# Substitutions in a nanobody against a bacterial lactoylglutathione lyase family enzyme

The target is a bacterial catechol 2,3-dioxygenase-like lactoylglutathione lyase family enzyme.

Target sequence: MYVPVTSILVDDQEKALEFYTGALGFVKKHDIPAGGARWLTVVSPEAPDGVELLLEPDGNPGIQIGGEPAAQVYKRTLYDAGIPFTMLGSTDLQQDYRRMREYGVNFTQEPTKTDFGAQAVFDDTCGNLIVLTQQD

Starting nanobody, numbered sequentially along the chain: EVQLVESGGGLVQAGGSLRLSCVASGITVGFSFLAWYRQPPGNERDWVATILRFSADYADSVKGRFTVSRDNAKNTLYLQMNSLEPEDTATYYCWDAPNDIWGQGTLVTVSS

All structures and binding outcomes here are computed predictions, not measurements.

Design 1. With Phe33Tyr, the binder is predicted to fall far short of the starting design. The binder's Phe33, in CDR1, rests against target Ala34, Ala37, Arg38 and Trp39. Tyrosine adds only a hydroxyl, yet no reliable binding pose emerges. The site may lack room for a polar group at the ring's tip.

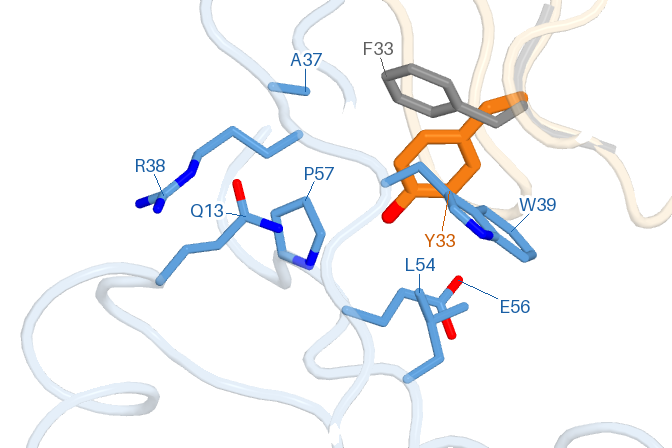
Phe33Tyr near target Ala37, Arg38 and Trp39, with the old side chain gray, the new one orange and target residues blue. Only one of the repeated predictions is pictured each time, with dashes for its possible hydrogen bonds; a bond that most other predictions lack is treated as absent in the text.

Design 2. For Leu52Met/Asp57Trp, both in CDR2, the predicted effect on binding is favorable. Met52 keeps leucine's contact with target Glu56 and adds target Pro57. Asp57 only grazes target Gly36 and Ala37, whereas Trp57 lies against both and against Pro57. A broad ring plausibly covers these nonpolar residues better than a carboxylate, though either substitution could be responsible. Both are carried forward.

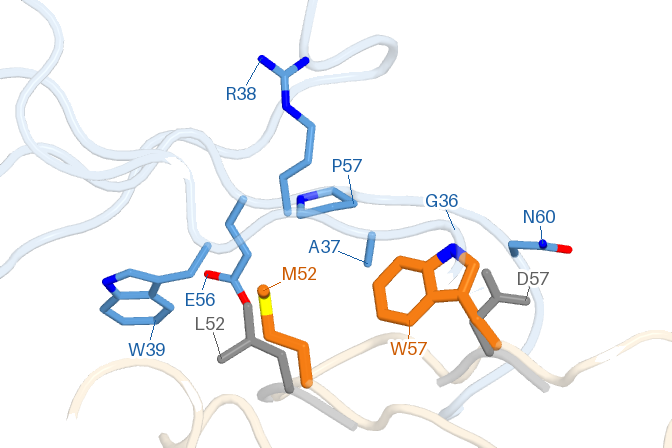
Leu52Met/Asp57Trp with target Gly36, Ala37, Glu56 and Pro57.

Design 3. Thr50Gln/Arg53Ser seems, in the prediction, to hurt binding badly. In the best design so far, Thr50 in CDR2 touches target Ala34 and hydrogen-bonds to its backbone, while Arg53 hydrogen-bonds to target Ser7 and forms a salt bridge with Glu56. The variant has no dependable pose. Glutamine may be too long and serine too short, but their effects cannot be separated.

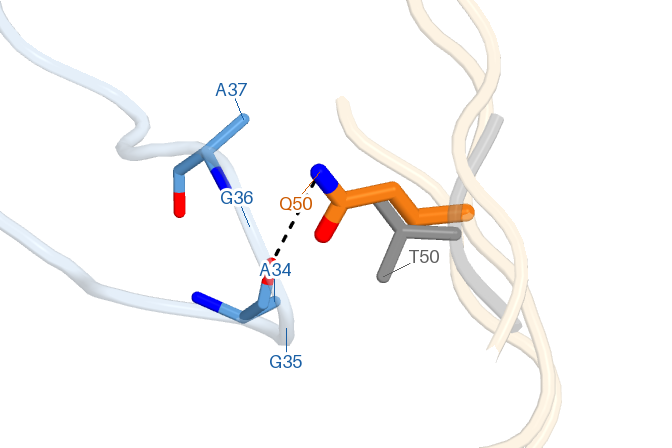
Thr50Gln beside target Ala34, Gly35, Gly36 and Ala37.

Design 4. Modelling places Thr50Ser/Ser55Tyr far below the best design so far. Ser50 keeps the hydrogen bond to target Ala34 but, lacking threonine's methyl, loses the packing. Tyr55 presses on target Ala37, Pro57, Gly59 and Asn60, a region serine only skims. Meanwhile the binder's Met52 leaves Glu56 and its Trp57 leaves Pro57, so the new ring may gain contacts at its neighbors' expense.

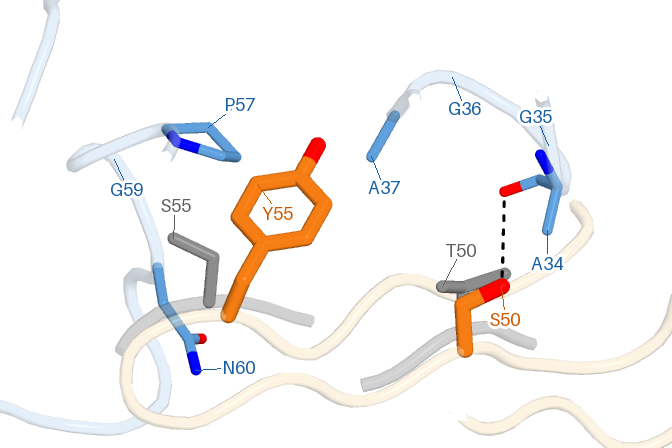
Thr50Ser/Ser55Tyr with target Ala34, Ala37, Pro57, Gly59 and Asn60.

Design 5. With Ala35Trp, the binder is expected to underperform the best design so far by a wide margin. The binder's Ala35, in CDR1, makes only glancing contact with target Ala34, and tryptophan leaves no trustworthy pose. A light contact need not mean spare room, and the indole probably does not fit.

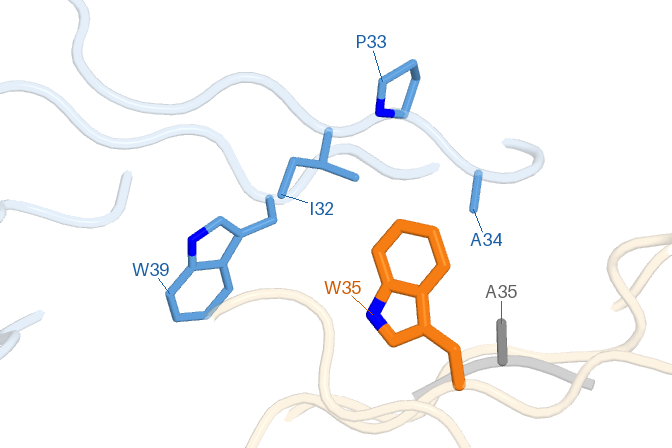
Ala35Trp near target Ile32, Pro33, Ala34 and Trp39.

Design 6. The computed verdict on Arg53Lys/Pro98Ser is strongly unfavorable. Lys53 retains the positive charge but loses the Ser7 hydrogen bond and the Glu56 salt bridge, keeping only a backbone hydrogen bond to Glu56. Ser98, in CDR3, still touches target Trp39 as proline does. Arginine's branched tip may bridge two partners more easily, although the more polar residue at 98 could also cost something.

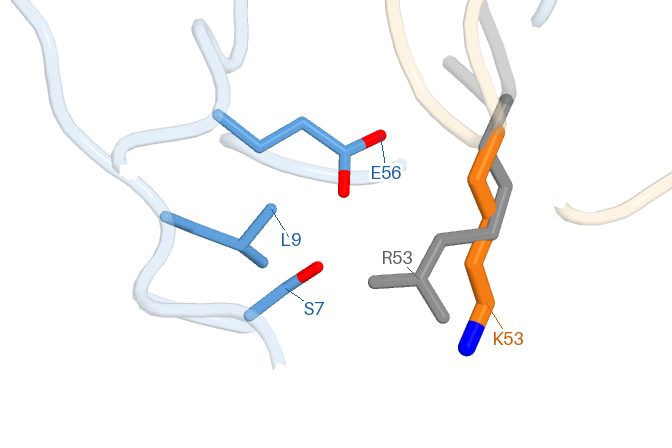
Arg53Lys with target Ser7, Leu9 and Glu56.

Design 7. Thr50Val appears to weaken predicted binding. Valine has nearly threonine's shape and still sits against target Ala34, but it has no hydroxyl to bond with that residue's backbone. The binder's framework Trp47 also loses contact with Ala34. This single substitution suggests that the hydrogen bond matters.

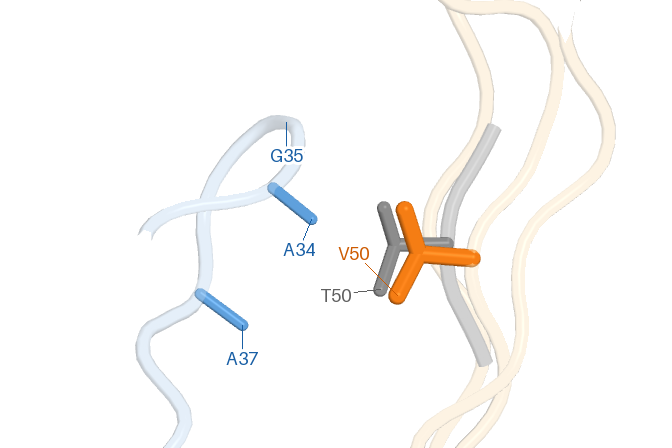
Thr50Val beside target Ala34, Gly35 and Ala37.

Design 8. Phe54Arg/Pro98Met ranks far below the best design so far in predicted binding. The binder's Phe54, in CDR2, nestles against target Leu9 and Ala71. Arg54 abandons them for Ser7 and Glu56, the partners Arg53 already uses. Met98 keeps target Trp39 and adds Ile32, but Trp47 and Thr50 stop packing against Ala34. Trading a hydrophobic contact for a competing charge is a plausible, unisolated cause.

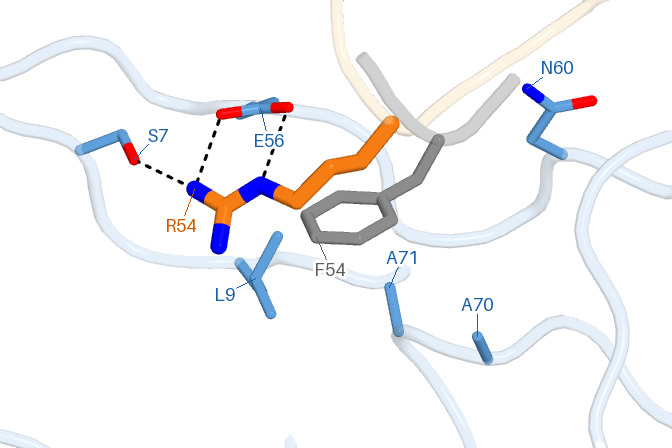
Phe54Arg with target Ser7, Leu9, Glu56 and Ala71.

Design 9. With Phe33Pro, the binder is predicted to trail the best design so far. Proline keeps target Trp39 but loses Ala34, Ala37 and Arg38, and new contacts elsewhere apparently do not compensate. Taken with the tyrosine result, this suggests a site that needs filling and suits a plain phenyl ring.

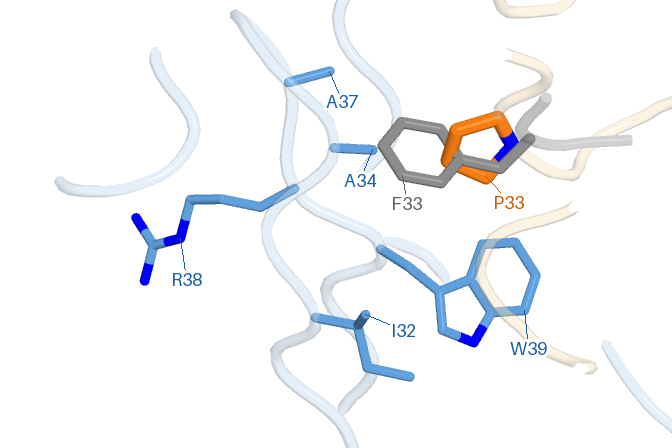
Phe33Pro with target Ala34, Ala37, Arg38 and Trp39.

Design 10. For Arg53His/Ala97Met, the prediction is strongly unfavorable. Histidine, shorter and mostly uncharged, loses the Ser7 hydrogen bond and the Glu56 salt bridge. In CDR3, Ala97 only brushes target Ile32, whereas Met97 reaches target Ala34, and both Phe33 and Thr50 lose their packing there. Lost polar contacts and crowding could each contribute.

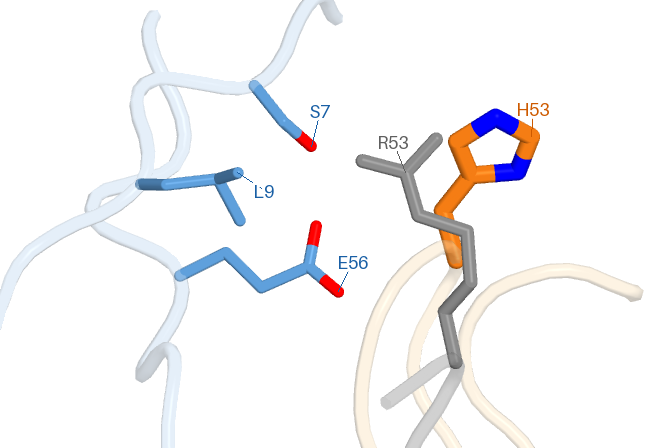
Arg53His with target Ser7, Leu9 and Glu56.

Design 11. Phe31Trp seems to help binding in the model. The binder's Phe31, in CDR1, has no consistent contact with the target, while the larger Trp31 just reaches target Ser7, Trp39 and Glu56. It may begin to fill space at the interface's edge, though such faint contacts explain little. Trp31 is carried forward.

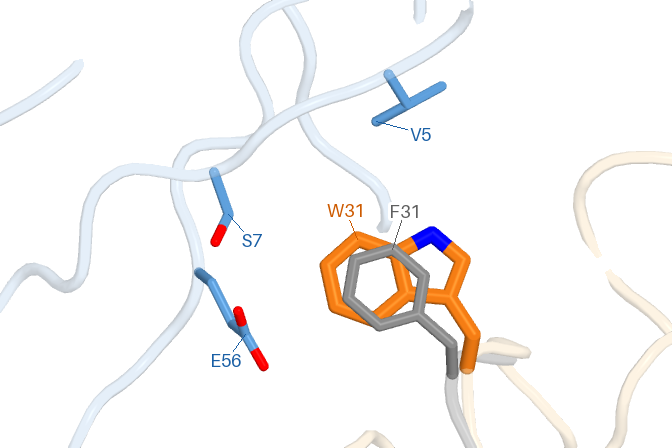
Phe31Trp near target Val5, Ser7 and Glu56.

Design 12. The calculation puts Pro98Gly far below the best design so far. Without a side chain, position 98 loses target Trp39 and merely grazes Ile32. Packing by Thr50 on Ala34 and by Trp57 on Gly36 also disappears. Leaving Trp39 less covered is a likely cost, and glycine may loosen CDR3 as well.

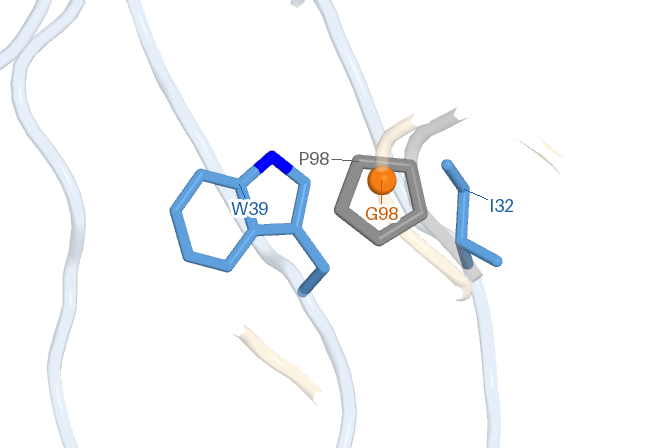
Pro98Gly with target Ile32 and Trp39.

Design 13. With Ala56Ile/Pro98Leu, the binder is predicted to outbind the best design so far. Ile56, in CDR2, keeps a backbone hydrogen bond to target Asn60 and adds contact with Gly62. Leu98 takes over proline's place against Trp39. Elsewhere, Phe33 gains target Ile32, Trp47 gains Gly36 and Thr50 gains Ala37. The larger nonpolar side chains may seat the binder more snugly, but neither can take sole credit. Both are carried forward.

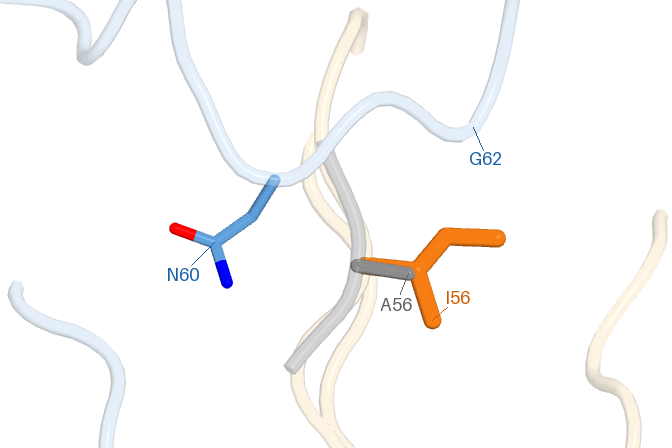
Ala56Ile with target Asn60 and Gly62.

Design 14. The predicted effect of Ala97Gly/Leu98Ile on binding is about neutral. The binder's Ala97 only skims target Ile32 and Ala34, so glycine gives up little, and Ile98 meets Trp39 as leucine does. Gains and losses elsewhere seem to balance. Neither substitution is kept.

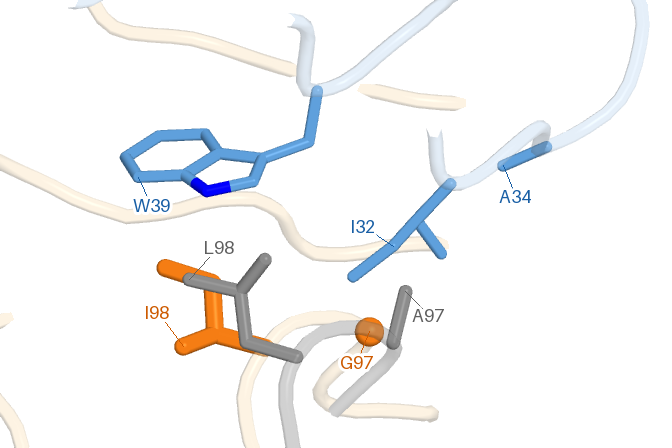
Ala97Gly/Leu98Ile with target Ile32, Ala34 and Trp39.

Design 15. Arg53His/Trp57Leu looks very damaging to predicted binding. His53 again forms neither the Ser7 hydrogen bond nor the Glu56 salt bridge. The binder's Trp57 by now spans target Gly36, Ala37, Pro57 and Asn60, and leucine covers only the first two. Both changes remove contacts, so their shares of the loss are unknown.

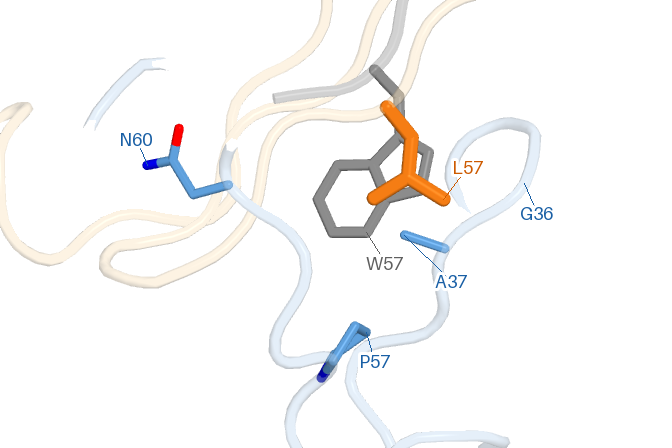
Trp57Leu with target Gly36, Ala37, Pro57 and Asn60.

Design 16. Prediction places Arg53Lys/Ile56Pro far below the best design so far. This time Lys53 does bond to target Ser7 and Glu56, but the pose shifts, and Phe33 loses Ala37 and Arg38. Pro56 keeps a backbone hydrogen bond to target Asn60 but loses Gly62. Proline's rigid backbone may reshape CDR2. In this pairing, at least, preserving the salt bridge is not enough.

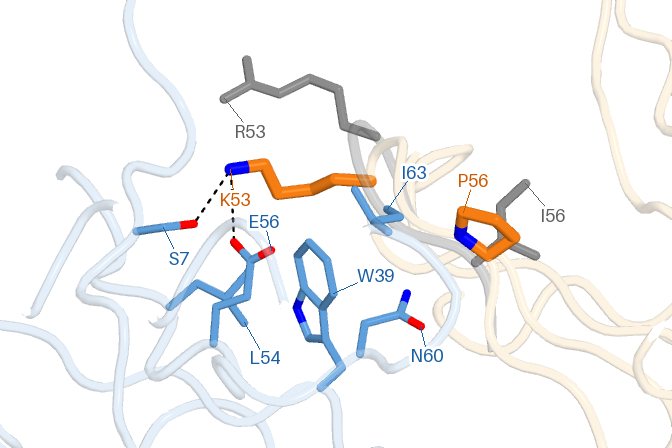
Arg53Lys/Ile56Pro with target Ser7, Trp39, Glu56 and Asn60, the old binder laid onto the new pose.

Design 17. With Trp57Phe/Leu98Ile, the binder is expected to lag far behind the best design so far. Phe57 still covers target Gly36, Ala37 and Pro57 but misses Asn60, while Ile98 keeps Trp39. Because Ile98 is part of the neutral pair in design 14, suspicion falls on the smaller ring at 57, though it is not tested alone.

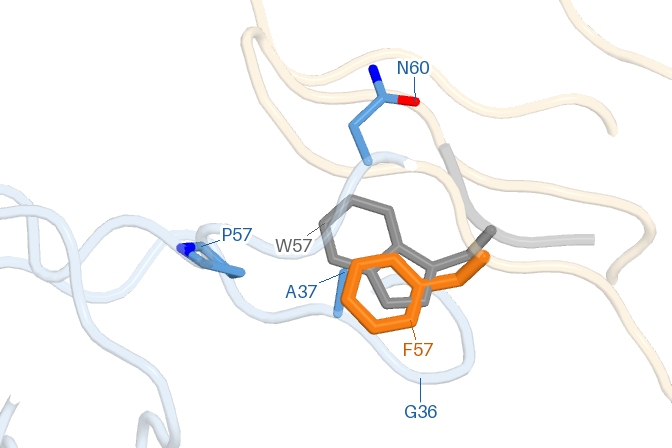
Trp57Phe with target Gly36, Ala37, Pro57 and Asn60.

The best overall is design 13, which carries Phe31Trp/Leu52Met/Ala56Ile/Asp57Trp/Pro98Leu. It has a confidently modelled interface and is predicted to bind far better than the starting nanobody.

Final sequence: EVQLVESGGGLVQAGGSLRLSCVASGITVGWSFLAWYRQPPGNERDWVATIMRFSIWYADSVKGRFTVSRDNAKNTLYLQMNSLEPEDTATYYCWDALNDIWGQGTLVTVSS

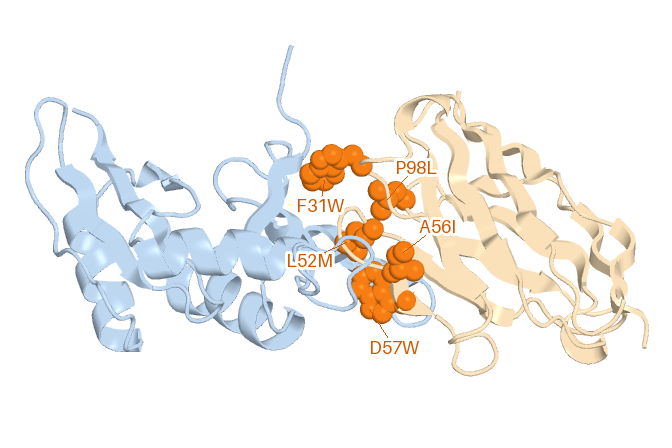
The final complex, with the target pale blue, the binder pale orange and side chains that differ from the start as orange spheres.

The predictions favor a binder that closely covers the target's stretch from Ile32 to Trp39. Phe33 is central to this, with framework Trp47 and CDR3 Trp95 flanking target Ala34. Position 50 appears to need threonine's combination of a hydroxyl and compact packing. Target Trp39 suits a nonpolar side chain at 98, such as leucine or isoleucine, and in the final model it also meets Met52 and Trp31, the latter now resting on target Val5 and Leu54 too.

In the rest of CDR2, the predictions favor Arg53 for target Ser7 and Glu56, and the hydrophobic Phe54 for Leu9, Ala70 and Ala71. Every design replacing either fares far worse, though always with a second substitution present. A small Ser55 and a nonpolar Ile56 follow the target loop around Asn60, while the broad Trp57 links that loop to Gly36 and Ala37.

The predictions argue against tyrosine or proline at 33, tryptophan at 35, valine at 50 and glycine at 98. With less certainty, since these changes come in pairs, they also discourage a large ring at 55, proline at 56, methionine at 97 and anything smaller than tryptophan at 57.